# Tuning a nanobody against TusB, swap by swap

The site on bacterial TusB, a sulfurtransferase complex subunit, posed a mixed chemical problem. Nonpolar side chains on its strands and helices lay beside charged residues and exposed backbone groups, so a nanobody had to cover the greasy surface while finding partners for the polar atoms it buried.

Target sequence: MLHLILNSPFQSQALAQALSYLQPEDELVLMQDAVIAASAPQWSEQLADIPLYVMQEDLQARGLHHRVGNVLDMAGLVALIAQKGSPRTWGG

Starting nanobody: QLQLVESGGGLVQAGGSMRLSCAASGSGDPPYSGWHRQAPGKQRELVAAIYFRRTTYDDSVKGRFTISRDNTKNTVYLQMNSLKVEDTAVYYCARGWSLDPDIYYWGQGTQVTVSS

In silico complex, binder last:
């Protein structure tokens, strides 16, 4: 299952809650303000071993460079959803 | 869209070594990186792959070949040691959002020829 995270971990528990629920086959997508978690050093350890994507558009809009995760564009997100089924969204 | 360009192929003596490179350009960073090969008249076969943190090798190349990735250069490598005549093939680089080869991005291939 894909988990879509929309809120910054500095302003919301959305990412922390998703991580506690994560199953072995699950993958995370950081979107909108949540992309800051891929840039922040304090999150690097917690995210290092997780199948993780970070939306390219949201990084660029915020002037951020990711330290962890695979950069995902919109075409890639559509492909993932088509293959892995309906995602679960956290935050908003 | 990703575009993939393989390089590093050529002629090598049996027992020798060779390093293939696959440079990616374009947008996105799919988690699958793989090397496949196709000998004349045979099906394309998986040689080595990385998917997130998992590395997989075909049994015929274990201990001789090493796949690696340099994220700073968006480049995937295949180090081939102790080469055998049976390793002769066109080697293709592949990238993908999943393990489904029907949706991989493919390079155009680089020829590896191992002479005895």
């Amino acid at each position: 299952m894909l988990h879509l995270i929309l809120n910054s971990p500095f302003q919301s528990q959305a990412l922390a809650q998703a991580l506690s629920y994560l199953q072995p086959e699950d993958e995370l997508v950081l979107m909108q303000d949540a992309v800051i978690a891929a840039s922040a050093p304090q999150w690097s350890e917690q995210l290092a071993d997780i199948p993780l994507y970070v939306m390219q558009e949201d990084l660029q809009a915020r002037g951020l460079h990711h330290r962890v995760g695979n950069v995902l564009d919109m075409a890639g997100l559509v492909a993932l959803i088509a293959q892995k089924g309906s995602p679960r969204t956290w935050g908003g | 869209q990703l575009q993939l360009v393989e390089s590093g192929g050529g002629l090598v003596q049996a027992g020798g070594s060779m390093r293939l490179s696959c440079a990616a350009s374009g947008s996105g960073d799919p988690p699958y990186s793989g090397w496949h090969r196709q000998a004349p008249g045979k099906q394309r076969e998986l040689v080595a792959a990385i998917y997130f943190r998992r590395t997989t090798y075909d049994d015929s190349v274990k201990g001789r070949f090493t796949i690696s990735r340099d994220n700073t250069k968006n480049t995937v490598y295949l180090q081939m040691n102790s080469l055998k005549v049976e390793d002769t093939a066109v080697y293709y680089c592949a990238r993908g959002w999943s393990l489904d080869p029907d949706i991989y991005y493919w390079g155009q291939g680089t020829q590896v020829t191992v002479s005895s």

Numbering runs sequentially along each chain rather than following an antibody scheme. Every structure, gain and loss described here was estimated by computation, not measured. Each candidate was compared with the reference, the best design up to that point.

## Candidate 1: F52Y

F52Y, in CDR2, was predicted to impair binding severely. The phenylalanine had rested against target E27, P51 and Y53, and the candidate had no reliable pose. Tyrosine adds only a hydroxyl, which suggested that this spot lacked room or a partner for one.

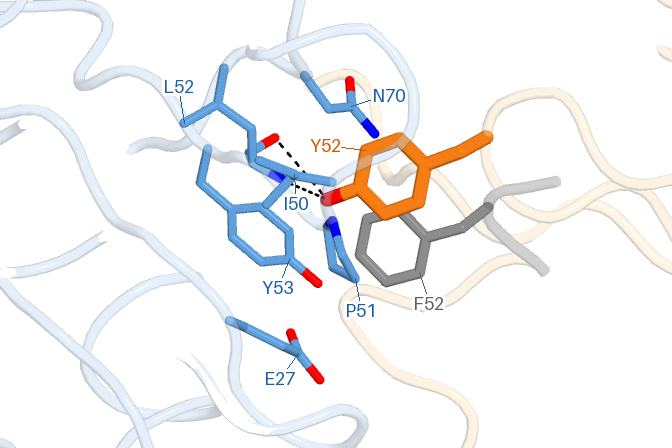
F52Y with target E27, I50, P51, L52, Y53 and N70, showing the old side chain in gray, the new one in orange and target residues in blue. Throughout, dashed lines are the polar contacts of just the one model drawn; the discussion ignores those that don't recur across predictions.

## Candidate 2: S27Y and R53L

Pairing S27Y in CDR1 with R53L in CDR2 was expected to give a weaker binder. Binder S27 had hydrogen-bonded to target D73, while binder R53 had formed a salt bridge with target D49 and a hydrogen bond to the target's A48 backbone. A leucine side chain can make neither, but the pose was uncertain and the two effects could not be separated.

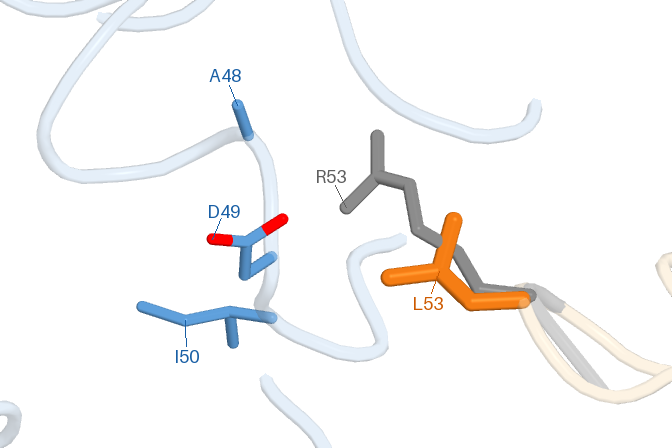
R53L laid onto the reference pose, with target A48, D49 and I50.

## Candidate 3: Y51V

With Y51V in CDR2, the nanobody was expected to be a far weaker binder. The tyrosine had hydrogen-bonded to target E27, a strand residue. Valine is short and has no hydroxyl, a plausible cause, though no dependable structure emerged to confirm it.

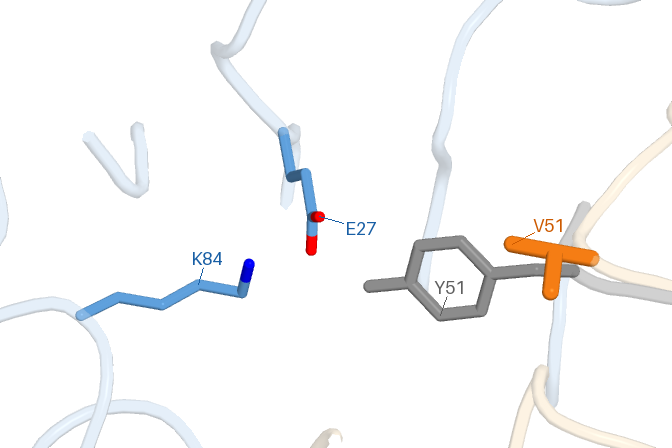
Y51V laid onto the reference pose, with target E27 and K84.

## Candidate 4: D29Y

The CDR1 swap D29Y was predicted to impair binding. The aspartate had nestled against target N70 and V71, hydrogen-bonding to both through its backbone. A bulky ring may have disturbed that close approach, but the candidate could not be placed with confidence.

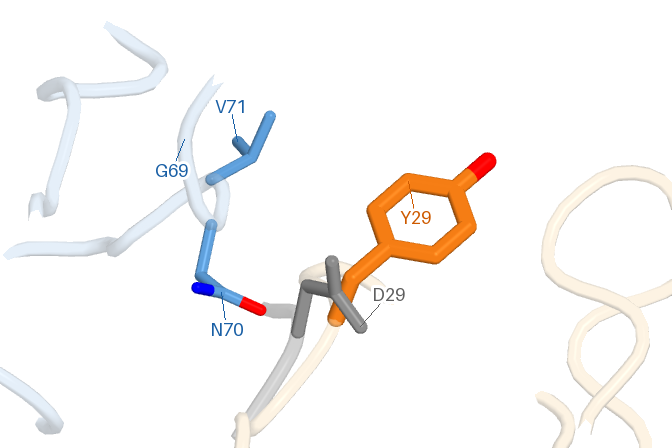
D29Y with target G69, N70 and V71.

## Candidate 5: G28A and I103Y

Together, G28A in CDR1 and I103Y in CDR3 were predicted to improve binding. Binder position 28 only grazed the target before and after, whereas Y103 settled against target Q83, a helix residue the isoleucine had hardly reached. Elsewhere, binder S27 moved its hydrogen bond from target D73 to Q56, and binder Y51 gained one to target K84.

The broader ring may have added useful contact, or alanine may have steadied its loop, but neither swap was tested alone. Both entered the new reference.

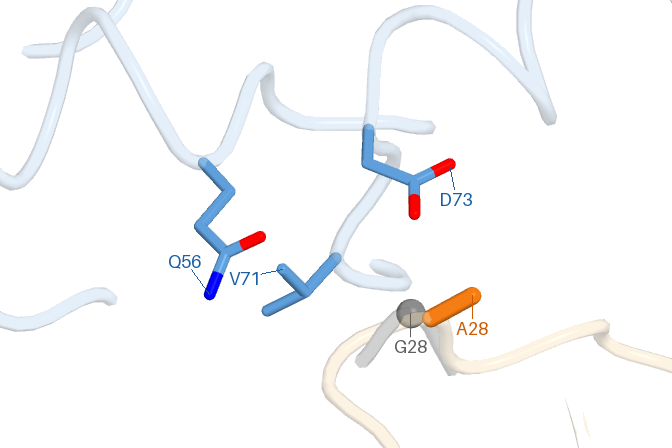
G28A with target Q56, V71 and D73.

## Candidate 6: F52M

F52M was expected to produce a much weaker binder. No trustworthy pose remained once the ring lying against target E27, P51 and Y53 was gone. Methionine is also nonpolar, so the position probably depended on phenylalanine's flat, rigid shape as well as its greasiness.

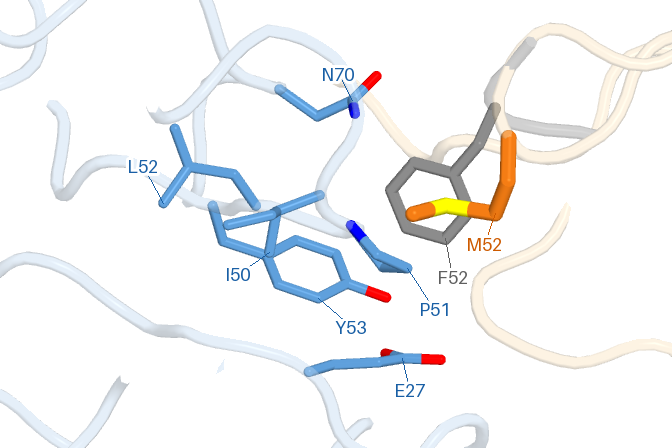
F52M laid onto the reference pose, with target E27, I50, P51, L52, Y53 and N70.

## Candidate 7: P30N

In CDR1, P30N was predicted to impair binding. Both residues merely brushed target N70, and the changes appeared elsewhere. Binder D29 lost its backbone-to-backbone bond with target V71 but gained other hydrogen bonds to N70 and V71, and binder F52 reached target L52. The bonds from binder S27 to target Q56 and binder Y51 to target K84 disappeared, so the new contacts apparently did not repay the losses.

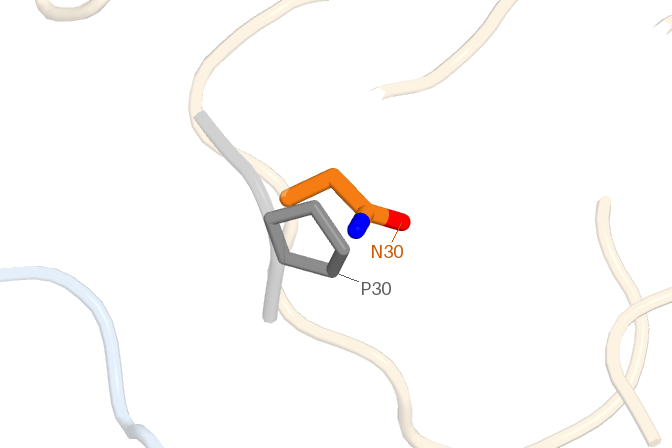
P30N, with no target residue close enough to be drawn.

## Candidate 8: W97S and S98Y

The adjacent CDR3 swaps W97S and S98Y were predicted to impair binding greatly. Binder W97 had spanned target Y53, L72, G76 and L80, and binder S98 had hydrogen-bonded to target Q83. Serine would likely leave that largely nonpolar patch uncovered, but the complex was poorly defined and either swap could have contributed.

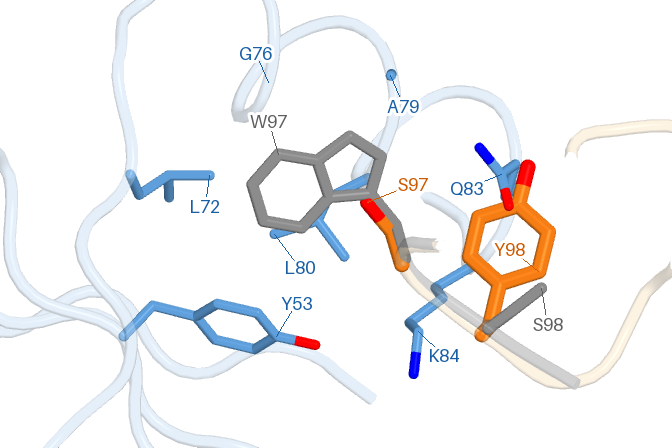
W97S and S98Y laid onto the reference pose, with target Y53, L72, G76, A79, L80, Q83 and K84.

## Candidate 9: D29F and W97L

Combining D29F with W97L was expected to yield a far weaker binder. The swaps changed both the residue beside target N70 and V71 and the ring covering the patch around target L72. With no convincing pose, the loss could not be divided between them.

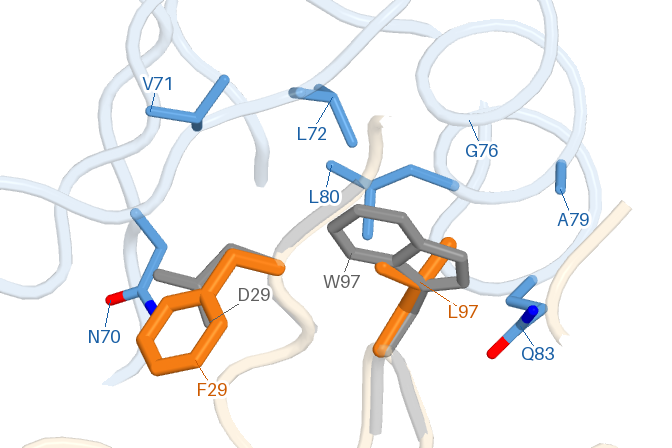
W97L and D29F with target N70, V71, L72, G76, A79, L80 and Q83.

## Candidate 10: F52G and Y103W

F52G with Y103W was predicted to impair binding sharply. Glycine removed the ring facing target E27, P51 and Y53, while tryptophan enlarged the one beside target Q83. The placement was unreliable. Earlier swaps at binder position 52 made glycine a suspect, but Y103W's own effect remained unknown.

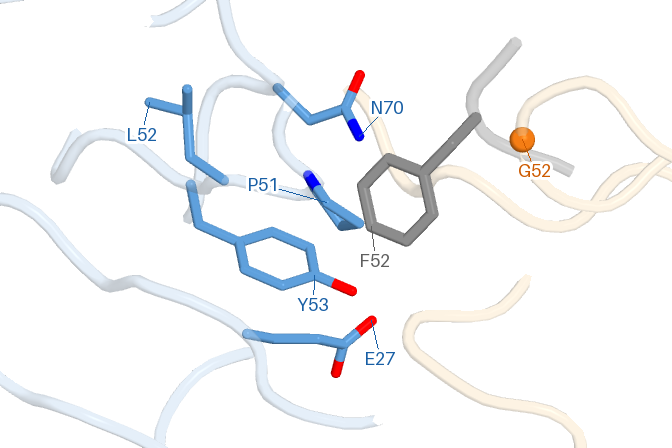
F52G with target E27, P51, L52, Y53 and N70.

## Candidate 11: W97V

On its own, W97V was expected to make a weaker binder. Valine kept contact with target L80, added A79 and hydrogen-bonded through its backbone to Y53, while binder P31 gained contact with target N70. It gave up tryptophan's packing against target Y53, L72 and G76, which probably outweighed those gains.

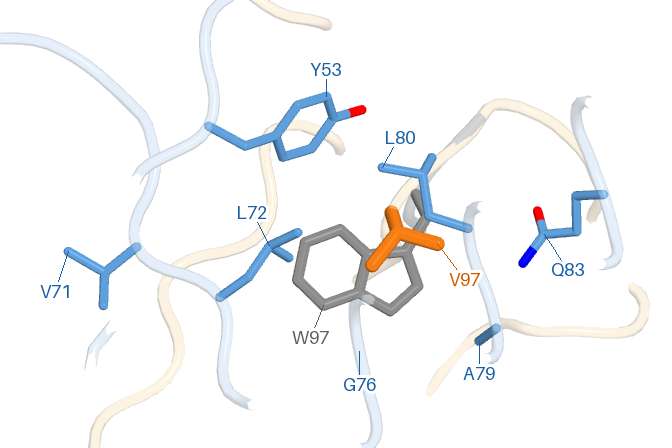
W97V with target Y53, V71, L72, G76, A79, L80 and Q83.

## Candidate 12: W97M

W97M was predicted to impair binding severely, and no credible pose emerged. A flexible chain seemed a poor substitute for the broad ring spanning target Y53, L72, G76 and L80. Since the smaller valine had cost less, size alone could not explain the result.

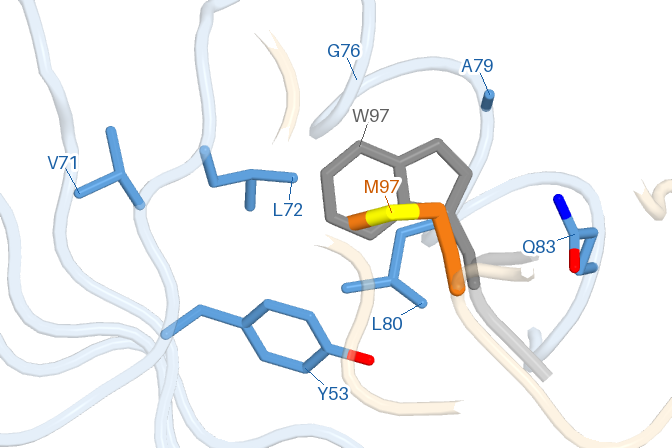
W97M with target Y53, V71, L72, G76, A79, L80 and Q83.

## Candidate 13: P31G

The candidate carrying P31G in CDR1 was expected to be a stronger binder. Proline had leaned on target Y53, whereas glycine hydrogen-bonded to it through the backbone. Glycine has the amide hydrogen that proline lacks and bends more freely, either of which may have allowed this.

Binder D29 also gained a hydrogen bond to target N70, and binder F52 traded target E27 for L52 and N70, although binder Y51 lost its bond to target K84. This candidate became the reference.

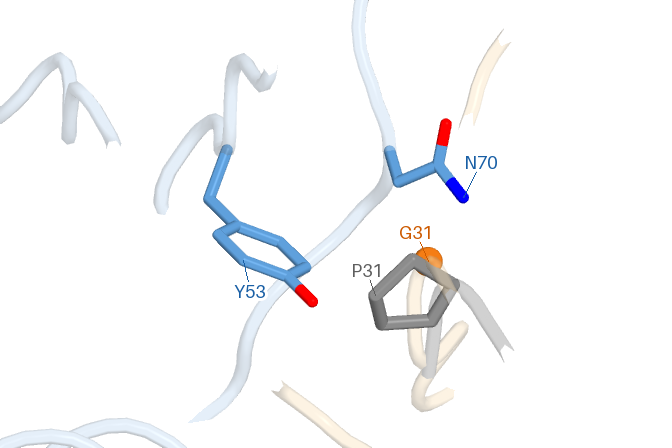
P31G with target Y53 and N70.

## Candidate 14: Y51D

Y51D was predicted to impair binding. Tyrosine had hydrogen-bonded to target E27 and touched target P51, but aspartate held no lasting contact, and binder R53 lost its grip on target A48. Like valine, aspartate was probably too short, and target E27 may also have repelled its charge.

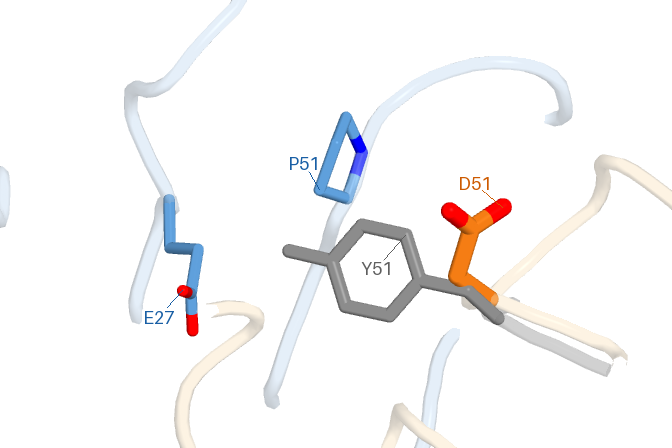
Y51D with target E27 and P51.

## Candidate 15: P30Y

P30Y was predicted to improve binding. Where proline had only skimmed target Y53 and N70, the tyrosine's backbone hydrogen-bonded to N70. Binder D29 exchanged its backbone-to-backbone bond with target V71 for another bond to that backbone, binder S98 switched from target Q83 to E27, and binder S27 lost its bond to target Q56.

Removing proline could not be the whole explanation, since asparagine had done that too, and the contacts did not reveal what the ring contributed. The swap was carried into the reference.

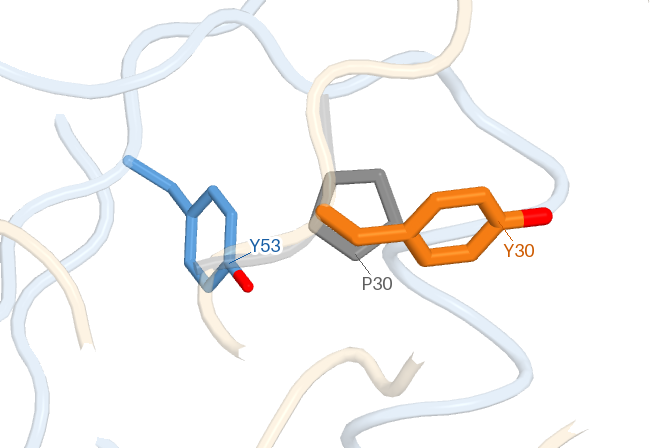
P30Y with target Y53.

## Candidate 16: D29L and F52V

With D29L and F52V, the nanobody was expected to be a much weaker binder. Binder D29 had been hydrogen-bonded to target N70 and V71, and binder F52 had covered target P51, L52, Y53 and N70. Losing either the carboxylate or the ring could have mattered, and the candidate had no well-defined pose.

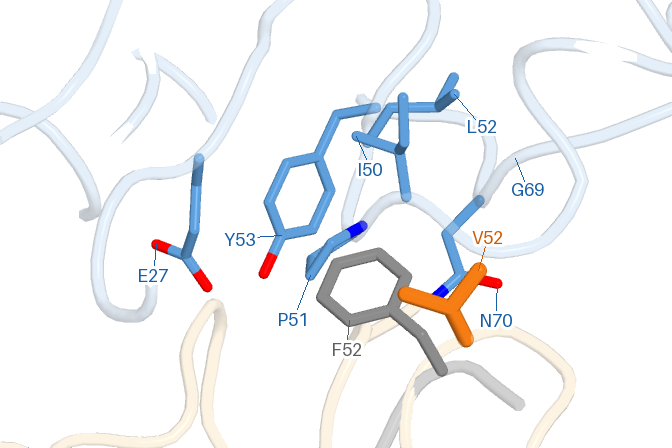
F52V with target E27, I50, P51, L52, Y53, G69 and N70.

## The resulting design

Candidate 15 was the best overall, carrying G28A, P30Y, P31G and I103Y. Its interface was modelled with confidence, and it was expected to be a far stronger binder than the starting nanobody.

Final sequence: QLQLVESGGGLVQAGGSMRLSCAASGSADYGYSGWHRQAPGKQRELVAAIYFRRTTYDDSVKGRFTISRDNTKNTVYLQMNSLKVEDTAVYYCARGWSLDPDYYYWGQGTQVTVSS

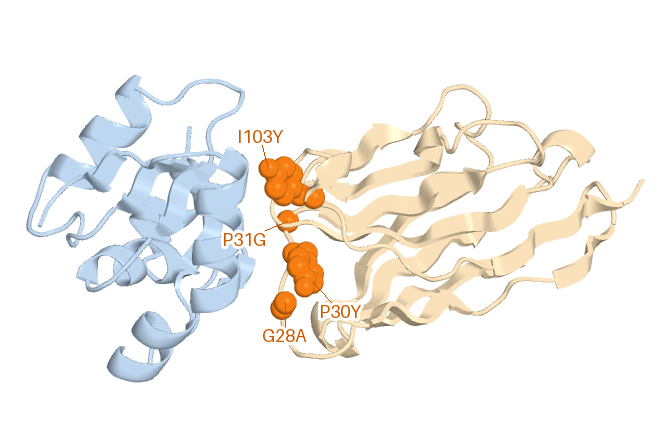
The whole final complex, with the target in pale blue, the binder in pale orange and side chains that differ from the start as orange spheres.

## What TusB wants from a binder

The predictions favored three aromatic anchors on the binder: phenylalanine at 52 against target P51, L52, Y53 and N70, tryptophan at 97 over target Y53, L72 and G76, and tyrosine at 51 reaching target E27.

In CDR1, they favored aspartate at 29, tyrosine at 30 and glycine at 31, which hydrogen-bonded to target N70, V71 and Y53, largely through backbone atoms. Binder A28 and Y103, the latter against target Q83, were supported only as a pair.

The predictions argued against shortening binder Y51, replacing the rings of F52 or W97 with aliphatic chains, adding even a hydroxyl to F52, and placing a bulky ring at 29 or asparagine at 30. Overall, they preferred well-fitted rings beside a loop able to offer its backbone for hydrogen bonds.